# Fitting an antibody to a carbohydrate-binding protein

The target is a carbohydrate-binding protein from a Bacillota bacterium. Its site spans strands and loops, combining tryptophans and histidines with an acidic patch.

Target sequence: MFKNGVLTPDMVSQGEPVTVEYDGLLSRCGADHIYLHYGFDGWHDSRTIPMSHRPVAGYMATVVADGSEEVNFCFKDSANNWDNNSGWNWNCKIK

Starting antibody Fv: VH: EVQLVESGGGLVQPGGSLRLSCAASGFTISDANIHWVRQAPGKGLEWVAYINAFLDITSYADSVKGRFTISADTSKNTAYLQMNSLRAEDTAVYYCARAYGPPVDYWGGDFEYWGQGTLVTVSS VL: DIQMTQSPSSLSASVGDRVTITCRASQSIGSKLAWYQQKPGKAPKLLIYSASRLESGVPSRFSGSRSGTDFTLTISSLQPEDFATYYCQQRVRNSPRTFGQGTKVEIK

This is the structural model for those sequences.
Amino acid sequence: MFKNGVLTPDMVSQGEPVTVEYDGLLSRCGADHIYLHYGFDGWHDSRTIPMSHRPVAGYMATVVADGSEEVNFCFKDSANNWDNNSGWNWNCKIK
Amino acid sequence: EVQLVESGGGLVQPGGSLRLSCAASGFTISDANIHWVRQAPGKGLEWVAYINAFLDITSYADSVKGRFTISADTSKNTAYLQMNSLRAEDTAVYYCARAYGPPVDYWGGDFEYWGQGTLVTVSS
Amino acid sequence: DIQMTQSPSSLSASVGDRVTITCRASQSIGSKLAWYQQKPGKAPKLLIYSASRLESGVPSRFSGSRSGTDFTLTISSLQPEDFATYYCQQRVRNSPRTFGQGTKVEIK
């Protein structure tokens, strides 16, 4: 599913990898480092991990779907600017 | 260590006003969703209000809309619940709680940290 | 608003008993349901989130399950420290958070 510069699967099975691709506001504003902030089932066990930069395709990270309902996520740069999808953030459903 | 400490409870007459404080330590209050939850003596839990100071968003239960105002003072790392036009049914222990989630998620998750509560008694 | 109907309102049980508490949502809430434990004079403590996920530090004798809009908290072998009041709570986005009425678990 593509939304506001973010591409993820619509749904994944529990325990399977989820690849998040990002070419949203922070990338377009020239951030030098972008991080995925994610958690499960209402932001439990949250993590912040660096995203890999791909010169043409933007940023990417892969996480394991260790929740039962959803992966919650948003993005930040090294200067504590956030991209939160205008307050809605993003999620990927877990089945 | 994350802590929330409520204060400002006490005895007040019907129609009176009271201001509760929720002092945060171990985190910056604008990095969190802060909720107020109350419990009348011998009764269950009732959600009252929340604030996200980062996004400047508030929400209230219907039972308190127009009478209660939630706010935050980031310089004091403290959230407030201004309670006006108090009624006997507002008598309760008032807890503040922090929901899971980053500062930029205005709804938040479940309540991971709770204060110890402060008692408000509305009685003649 | 989403109503949470919890049953029973109270129960008496002995140490070692299997205890089951139910909660029904008035509409679909998915798995956005938590269980809290509250001991007298204390704040609530999160036990179960997302209907079935155990919060860190919570003993494995606690479990949660969902069938449609019906949710169950189970204590497989009741311990002395488990005598408390239990609340379910829904957190559907853009709906006021609501709690069940509570279930008081008392020593028989």

All structures and binding effects here are computed rather than measured. Numbering is sequential along each chain. Binder residues are marked VH or VL, and unmarked residues belong to the target. Each trial mutates the current lead, initially the starting design.

## The acidic patch and the tryptophans

Q: VH Leu55 grazes Asn84, VL Ser50 touches Asp41 and hydrogen-bonds to Glu69, and VL Arg93 bonds to Gly87's backbone and lies against Trp88. What follows from VH L55F with VL S50E and R93T?

A: Predicted affinity decreases sharply, and no reliable binding arrangement emerges. Repulsion between the new glutamate and the acidic patch is one plausible cause.

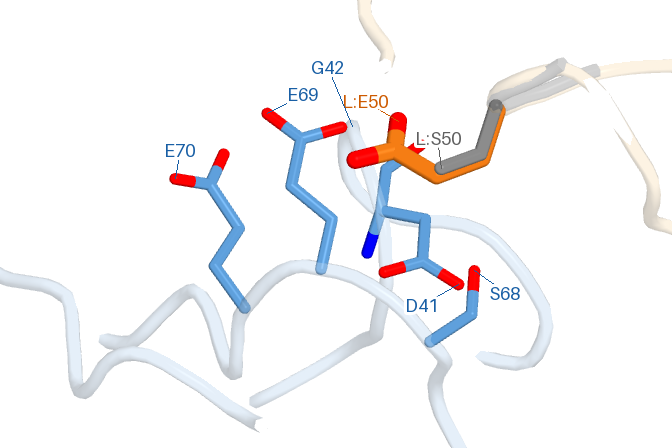
VL S50E overlaid on the earlier pose near Asp41 and Glu69, with the old side chain gray, the new orange and target residues blue. These views use one predicted model apiece and draw its polar contacts as dashes; the description keeps to bonds found in a majority of the models.

Q: VH Gly101 skims Trp43, VH Pro103 rests on Trp82, and VH Asp105 hydrogen-bonds to Trp43 and Asn89. How do VH G101L, P103L and D105W fare?

A: There is a large decrease in predicted affinity, with no dependable pose. Three bulkier residues may crowd the loop, and tryptophan cannot accept aspartate's hydrogen bonds.

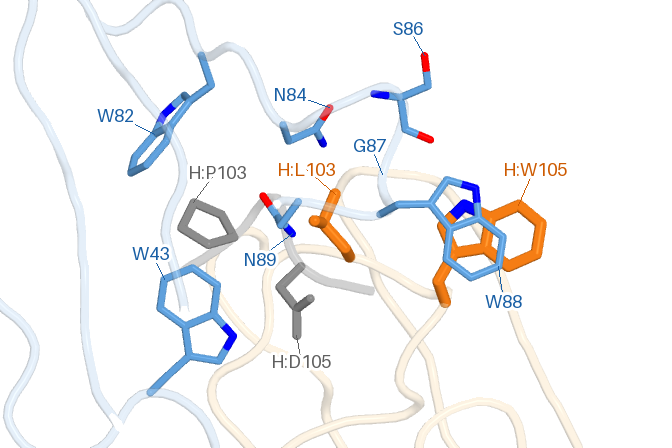
VH D105W and P103L overlaid on the earlier pose near Trp43, Trp82 and Asn89.

Q: VH Tyr100 lies against Trp43 and His44, while VL Arg91 hydrogen-bonds to Asp41's backbone. What do VH Y100L and VL R91K do?

A: They decrease predicted affinity. Leucine keeps only His44, and lysine finds no stable partner. VH Asp110 gains a bond to His44, but VL Lys32 loses its Glu70 salt bridge and VL Ser50 its Glu69 bond. The aromatic ring, arginine's forked tip or both probably matter.

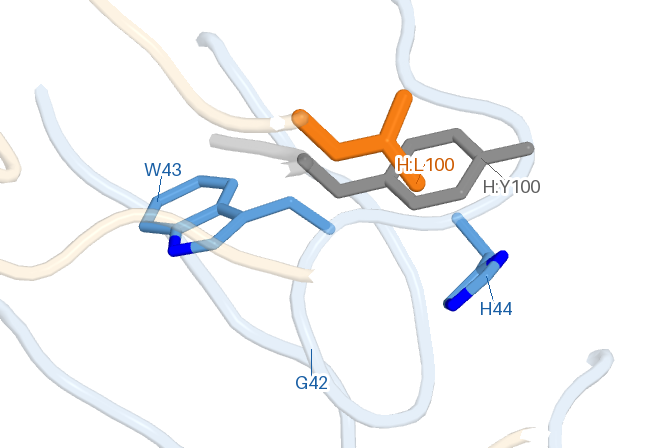
VH Y100L beside Trp43 and His44.

## Around Asp41, Trp43 and His44

Q: Alongside VH Tyr100 on Trp43 and His44, VH Pro102 nestles among His37, Trp43 and Trp82, and framework residue VL Tyr49 covers Asp41 and His44. What about VH Y100F and P102G with VL Y49T?

A: Predicted affinity decreases steeply, and the antibody's placement becomes uncertain. Glycine may loosen the loop, while threonine offers less packing surface than tyrosine.

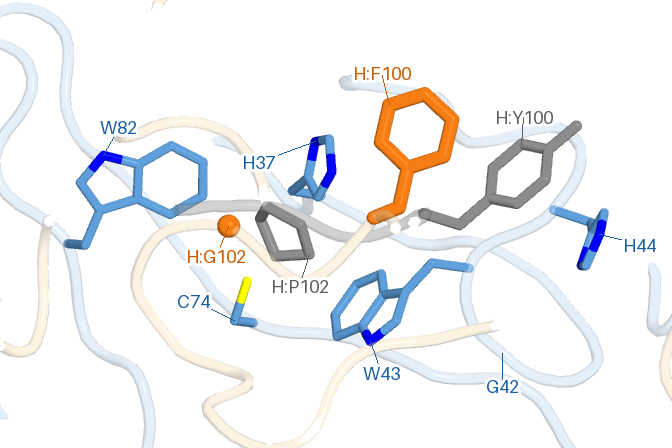
VH Y100F and P102G overlaid on the earlier pose near Trp43, His44 and Trp82.

Q: VH Gly109 brushes Gly42, and VL Arg91 bonds to Asp41's backbone. Where do VH G109A and VL R91Q take the design?

A: A large decrease in predicted affinity follows, without a trustworthy pose. The added methyl may lack room, or glutamine may fall short of Asp41.

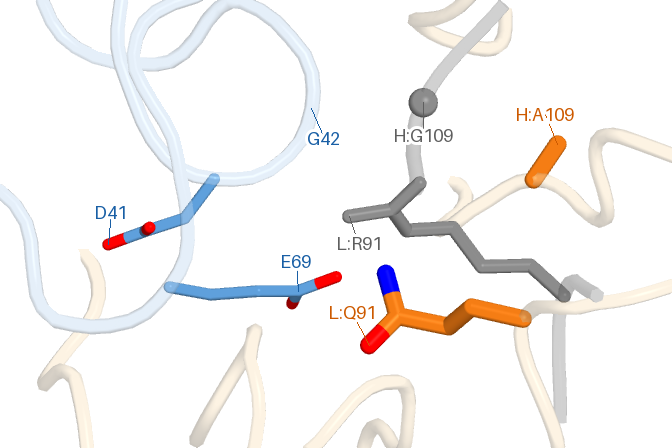
VL R91Q and VH G109A overlaid on the earlier pose near Asp41, Gly42 and Glu69.

Q: What happens when VL Y49H alone replaces the ring covering Asp41 and His44?

A: Predicted affinity decreases. Histidine touches and hydrogen-bonds to His44, but the Asp41 packing goes, as does VL Ser50's bond to Glu69. Tyrosine's larger ring seems to span this surface better.

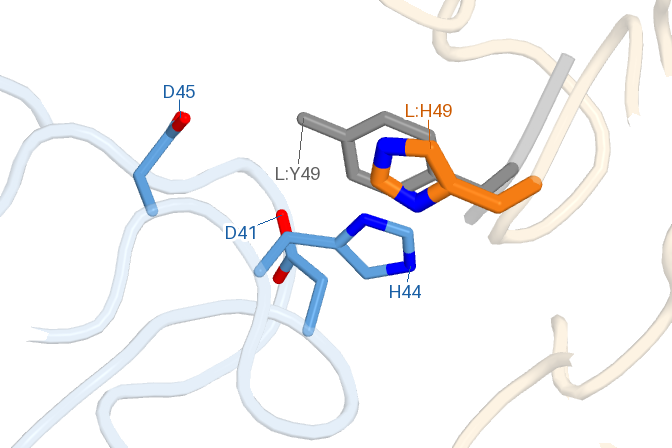
VL Y49H beside Asp41 and His44.

Q: VH P102Y changes the residue among His37, Trp43 and Trp82, and VL Y49N the one on Asp41 and His44. What results?

A: Predicted affinity decreases greatly, leaving no credible model of the complex. Tyrosine may overfill proline's niche, and asparagine may cover too little.

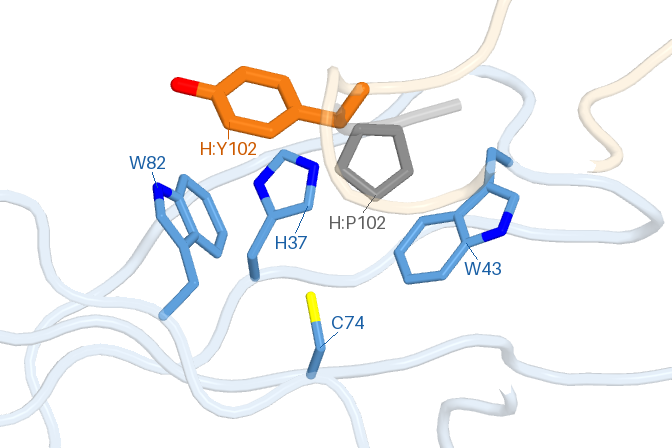
VH P102Y among His37, Trp43 and Trp82.

## The VH loops and the Trp82 to Asn89 stretch

Q: Neither VH Ser30 nor VH Trp107 touches the target consistently. What is the effect of VH S30K and W107F?

A: Predicted affinity increases, and both mutations enter the current lead. Neither new residue makes a lasting contact, so contacts do not explain the gain.

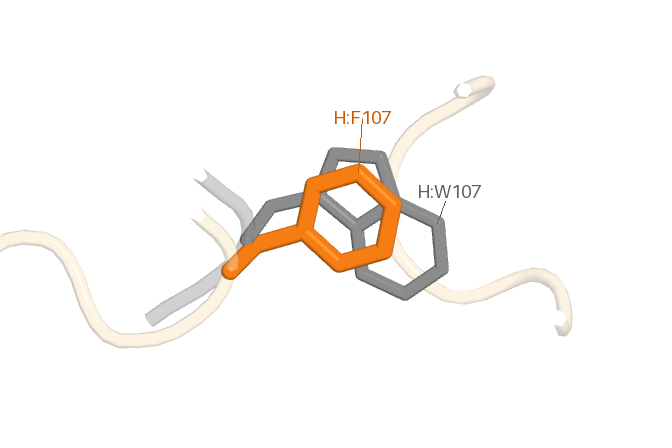
VH W107F, with no target residue near enough to draw.

Q: VH Val104 meets Trp82 and Asn84, its backbone bonding to the latter. VH Tyr100 covers Trp43 and His44, and VL Ser31 now just grazes Glu69. How do VH Y100F and V104S with VL S31N compare?

A: This trial decreases predicted affinity. Both VH positions keep their contacts and asparagine settles against Glu69, so the cause is unclear.

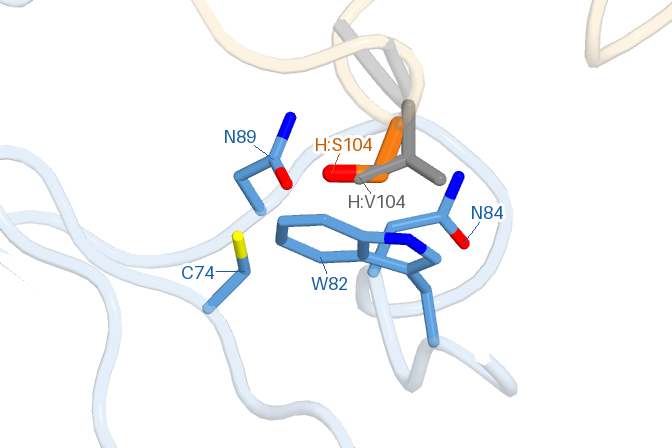
VH V104S near Trp82 and Asn84.

Q: VH Leu55 skims Asn84, VH Val104 meets Trp82 and Asn84, and VL Arg53 forms a salt bridge with Asp41 while touching Gly67 and Ser68. What comes of VH L55I and V104T with VL R53K?

A: Predicted affinity decreases sharply. Threonine retains valine's contacts, but isoleucine and lysine make only glancing ones. VH Tyr106 gains a backbone bond to Gly87 as VL Arg93 loses its own, and VH Phe107 and VL Asn94 reach Trp88. Losing the Asp41 salt bridge may outweigh these additions.

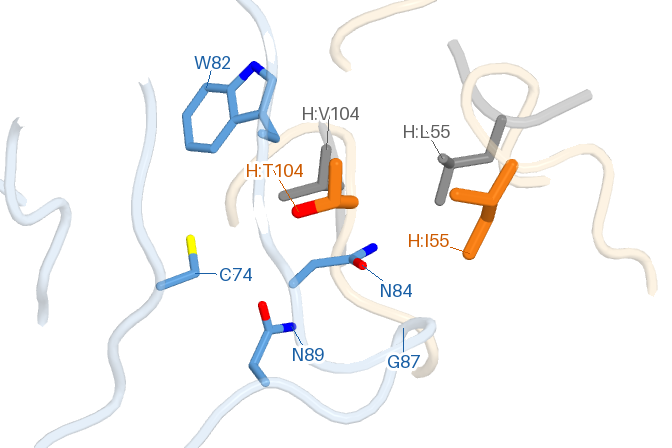
VH V104T and L55I near Trp82, Asn84 and Gly87.

Q: VH V104G removes the side chain resting on Trp82 and Asn84. How does the design respond?

A: Its predicted affinity increases, making it the current lead. Glycine only brushes the target, and VL Arg93 loses its Gly87 bond. However, VH Leu55 meets Gly87, VH Tyr106 bonds backbone to backbone with Gly87, and VH Phe107 reaches Trp88. Glycine may let the loop settle with less strain than valine, serine or threonine allows.

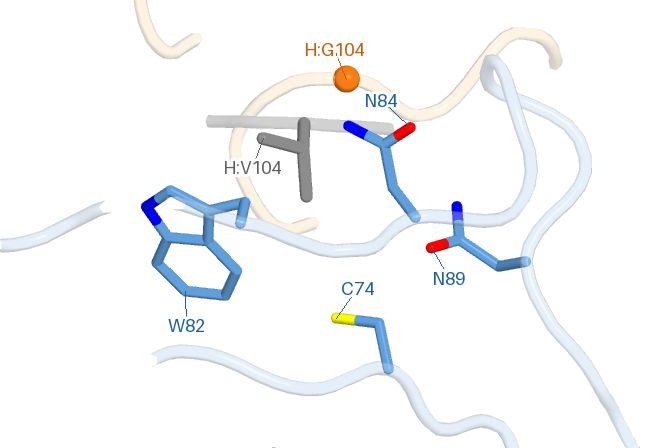
VH V104G near Trp82, Asn84 and Asn89.

## The Asp66 loop and Trp88

Q: VL Arg53 now hydrogen-bonds to Asp66's backbone and touches Gly67 and Ser68, while VL Arg93 grazes Trp88 and Asn91. What do VL R53L and R93N bring?

A: They bring a large decrease in predicted affinity. Leucine lies against Asp41 and Ser68, and asparagine has no regular partner. VH Pro103 gains a backbone bond to Asn84, but VL Lys32 and VL Ser50 lose their links to Glu69. A hydrophobic residue probably suits this acidic neighborhood poorly.

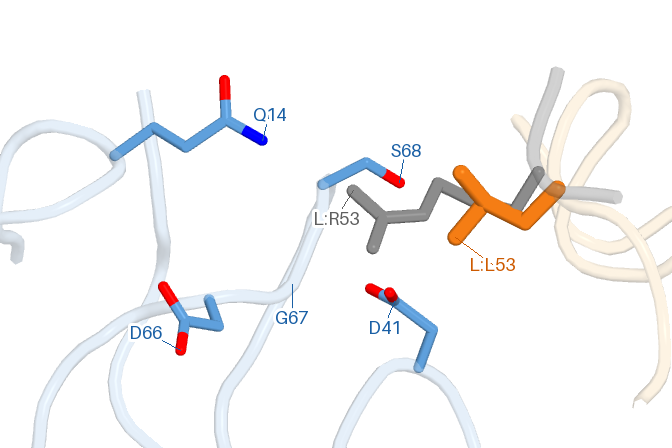
VL R53L near Asp41, Asp66 and Ser68.

Q: Suppose VL R53L, at that same Asp66 contact, accompanies VH F107Y, which adds a hydroxyl to the ring on Trp88?

A: Again predicted affinity decreases greatly. Tyrosine loses Trp88, leucine scarcely reaches Asp41 and Ser68, and Glu69 loses VL Lys32's packing and VL Ser50's bond. The repetition suggests that VL Arg53 helps position its neighbors, though neither trial isolates it.

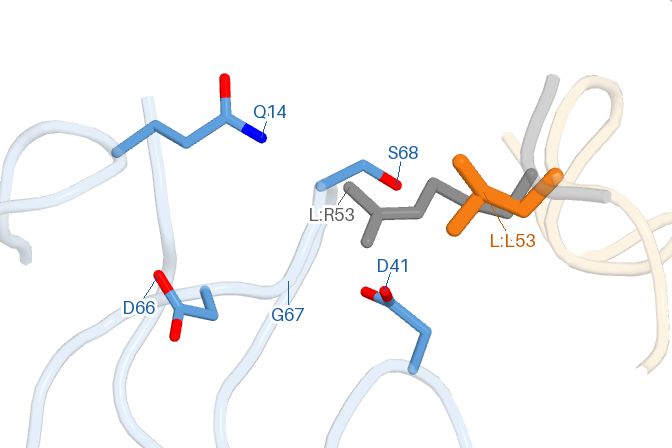
VL R53L beside Asp41, Gly67 and Ser68.

## The CDR3 loops

Q: With VH Tyr100 on Trp43 and His44, and VH Pro103 on Trp82, what do VH Y100T and P103K change?

A: Predicted affinity decreases steeply, and no convincing pose remains. Both mutations remove rings that probably fit the flat tryptophan faces.

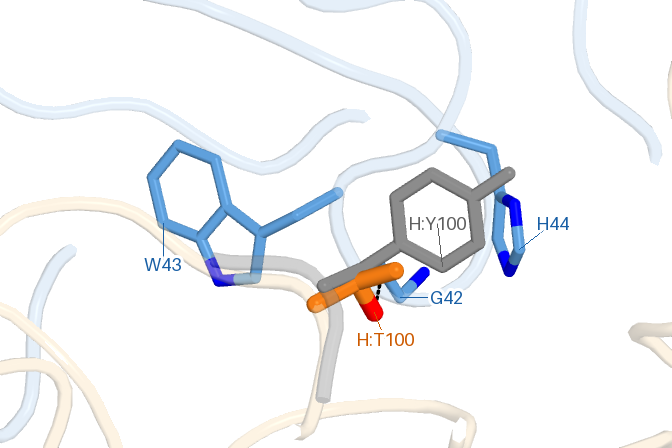
VH Y100T beside Trp43 and His44.

Q: VH Ala32 has no stable contact, VH Leu55 touches Gly87, and VH Tyr106 lies on Gly87 and Trp88 with a backbone bond to Gly87. How do VH A32S, L55G and Y106R perform?

A: Predicted affinity increases, and all three join the current lead. Serine and glycine make no lasting contacts, while arginine keeps tyrosine's and adds a hydrogen bond to Ser86's backbone. VL Arg93 bonds to Trp88's backbone, and VL Asn94 meets Trp88. VH Pro102 releases His37, and VH Asp105 releases Trp43. The extra backbone bonds may explain the gain, but no mutation can take sole credit.

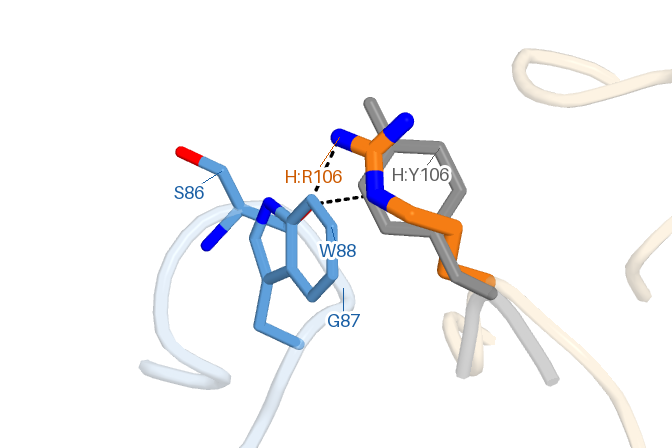
VH Y106R beside Ser86, Gly87 and Trp88.

Q: VL Asn94 rests against Trp88. What does VL N94F do?

A: Predicted affinity is essentially unchanged, so the current lead stays. Phenylalanine also rests on Trp88, apparently offering no net advantage.

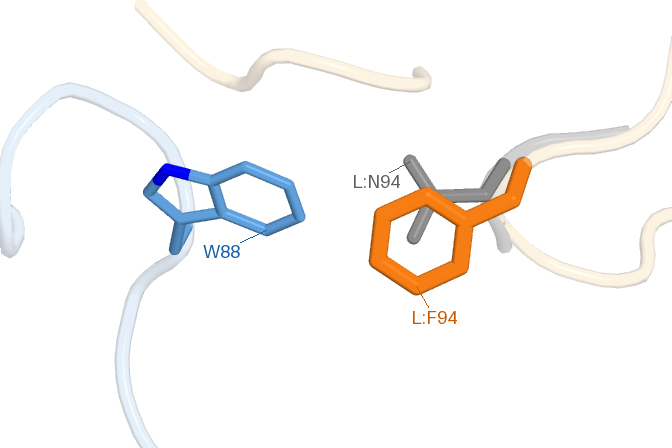
VL N94F beside Trp88.

## The whole interface

The best design carries VH S30K, A32S, L55G, V104G, Y106R and W107F, with VL unchanged. Its predicted affinity is far above the starting design's, and its interface is modelled with confidence.

Final sequences: VH: EVQLVESGGGLVQPGGSLRLSCAASGFTIKDSNIHWVRQAPGKGLEWVAYINAFGDITSYADSVKGRFTISADTSKNTAYLQMNSLRAEDTAVYYCARAYGPPGDRFGGDFEYWGQGTLVTVSS VL: DIQMTQSPSSLSASVGDRVTITCRASQSIGSKLAWYQQKPGKAPKLLIYSASRLESGVPSRFSGSRSGTDFTLTISSLQPEDFATYYCQQRVRNSPRTFGQGTKVEIK

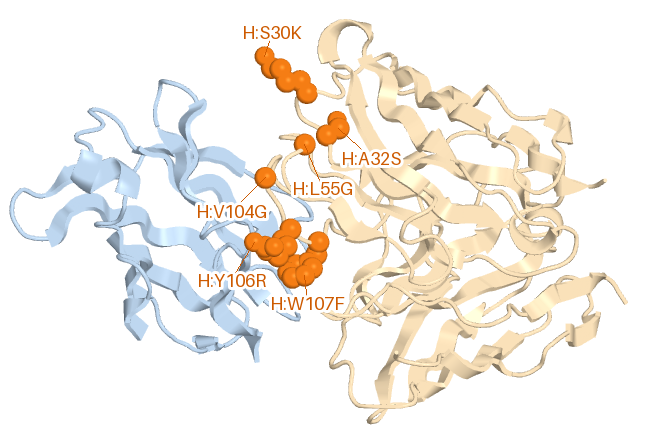
The final complex, with the target pale blue, the binder pale orange and side chains that differ from the start as orange spheres.

The predictions favor rings against the aromatic surface: VH Tyr100 on Trp43 and His44, VH Pro102 and VH Pro103 on Trp82, and VH Phe107 on Trp88. Within that loop they favor glycine at VH 104, followed by hydrogen-bonding side chains, with VH Asp105 reaching Asn89 and VH Arg106 engaging the Ser86 and Gly87 backbone.

At the acidic patch of Asp41, Glu69 and Glu70, they favor positive charge from VL Lys32, VL Arg53 and VL Arg91, together with small, polar VL Ser50 and the broad ring of VL Tyr49. Although most of the evidence comes from combined mutations, the predictions argue against adding negative charge here, replacing those arginines even with lysine, shrinking VL Tyr49, or disturbing the VH proline pair.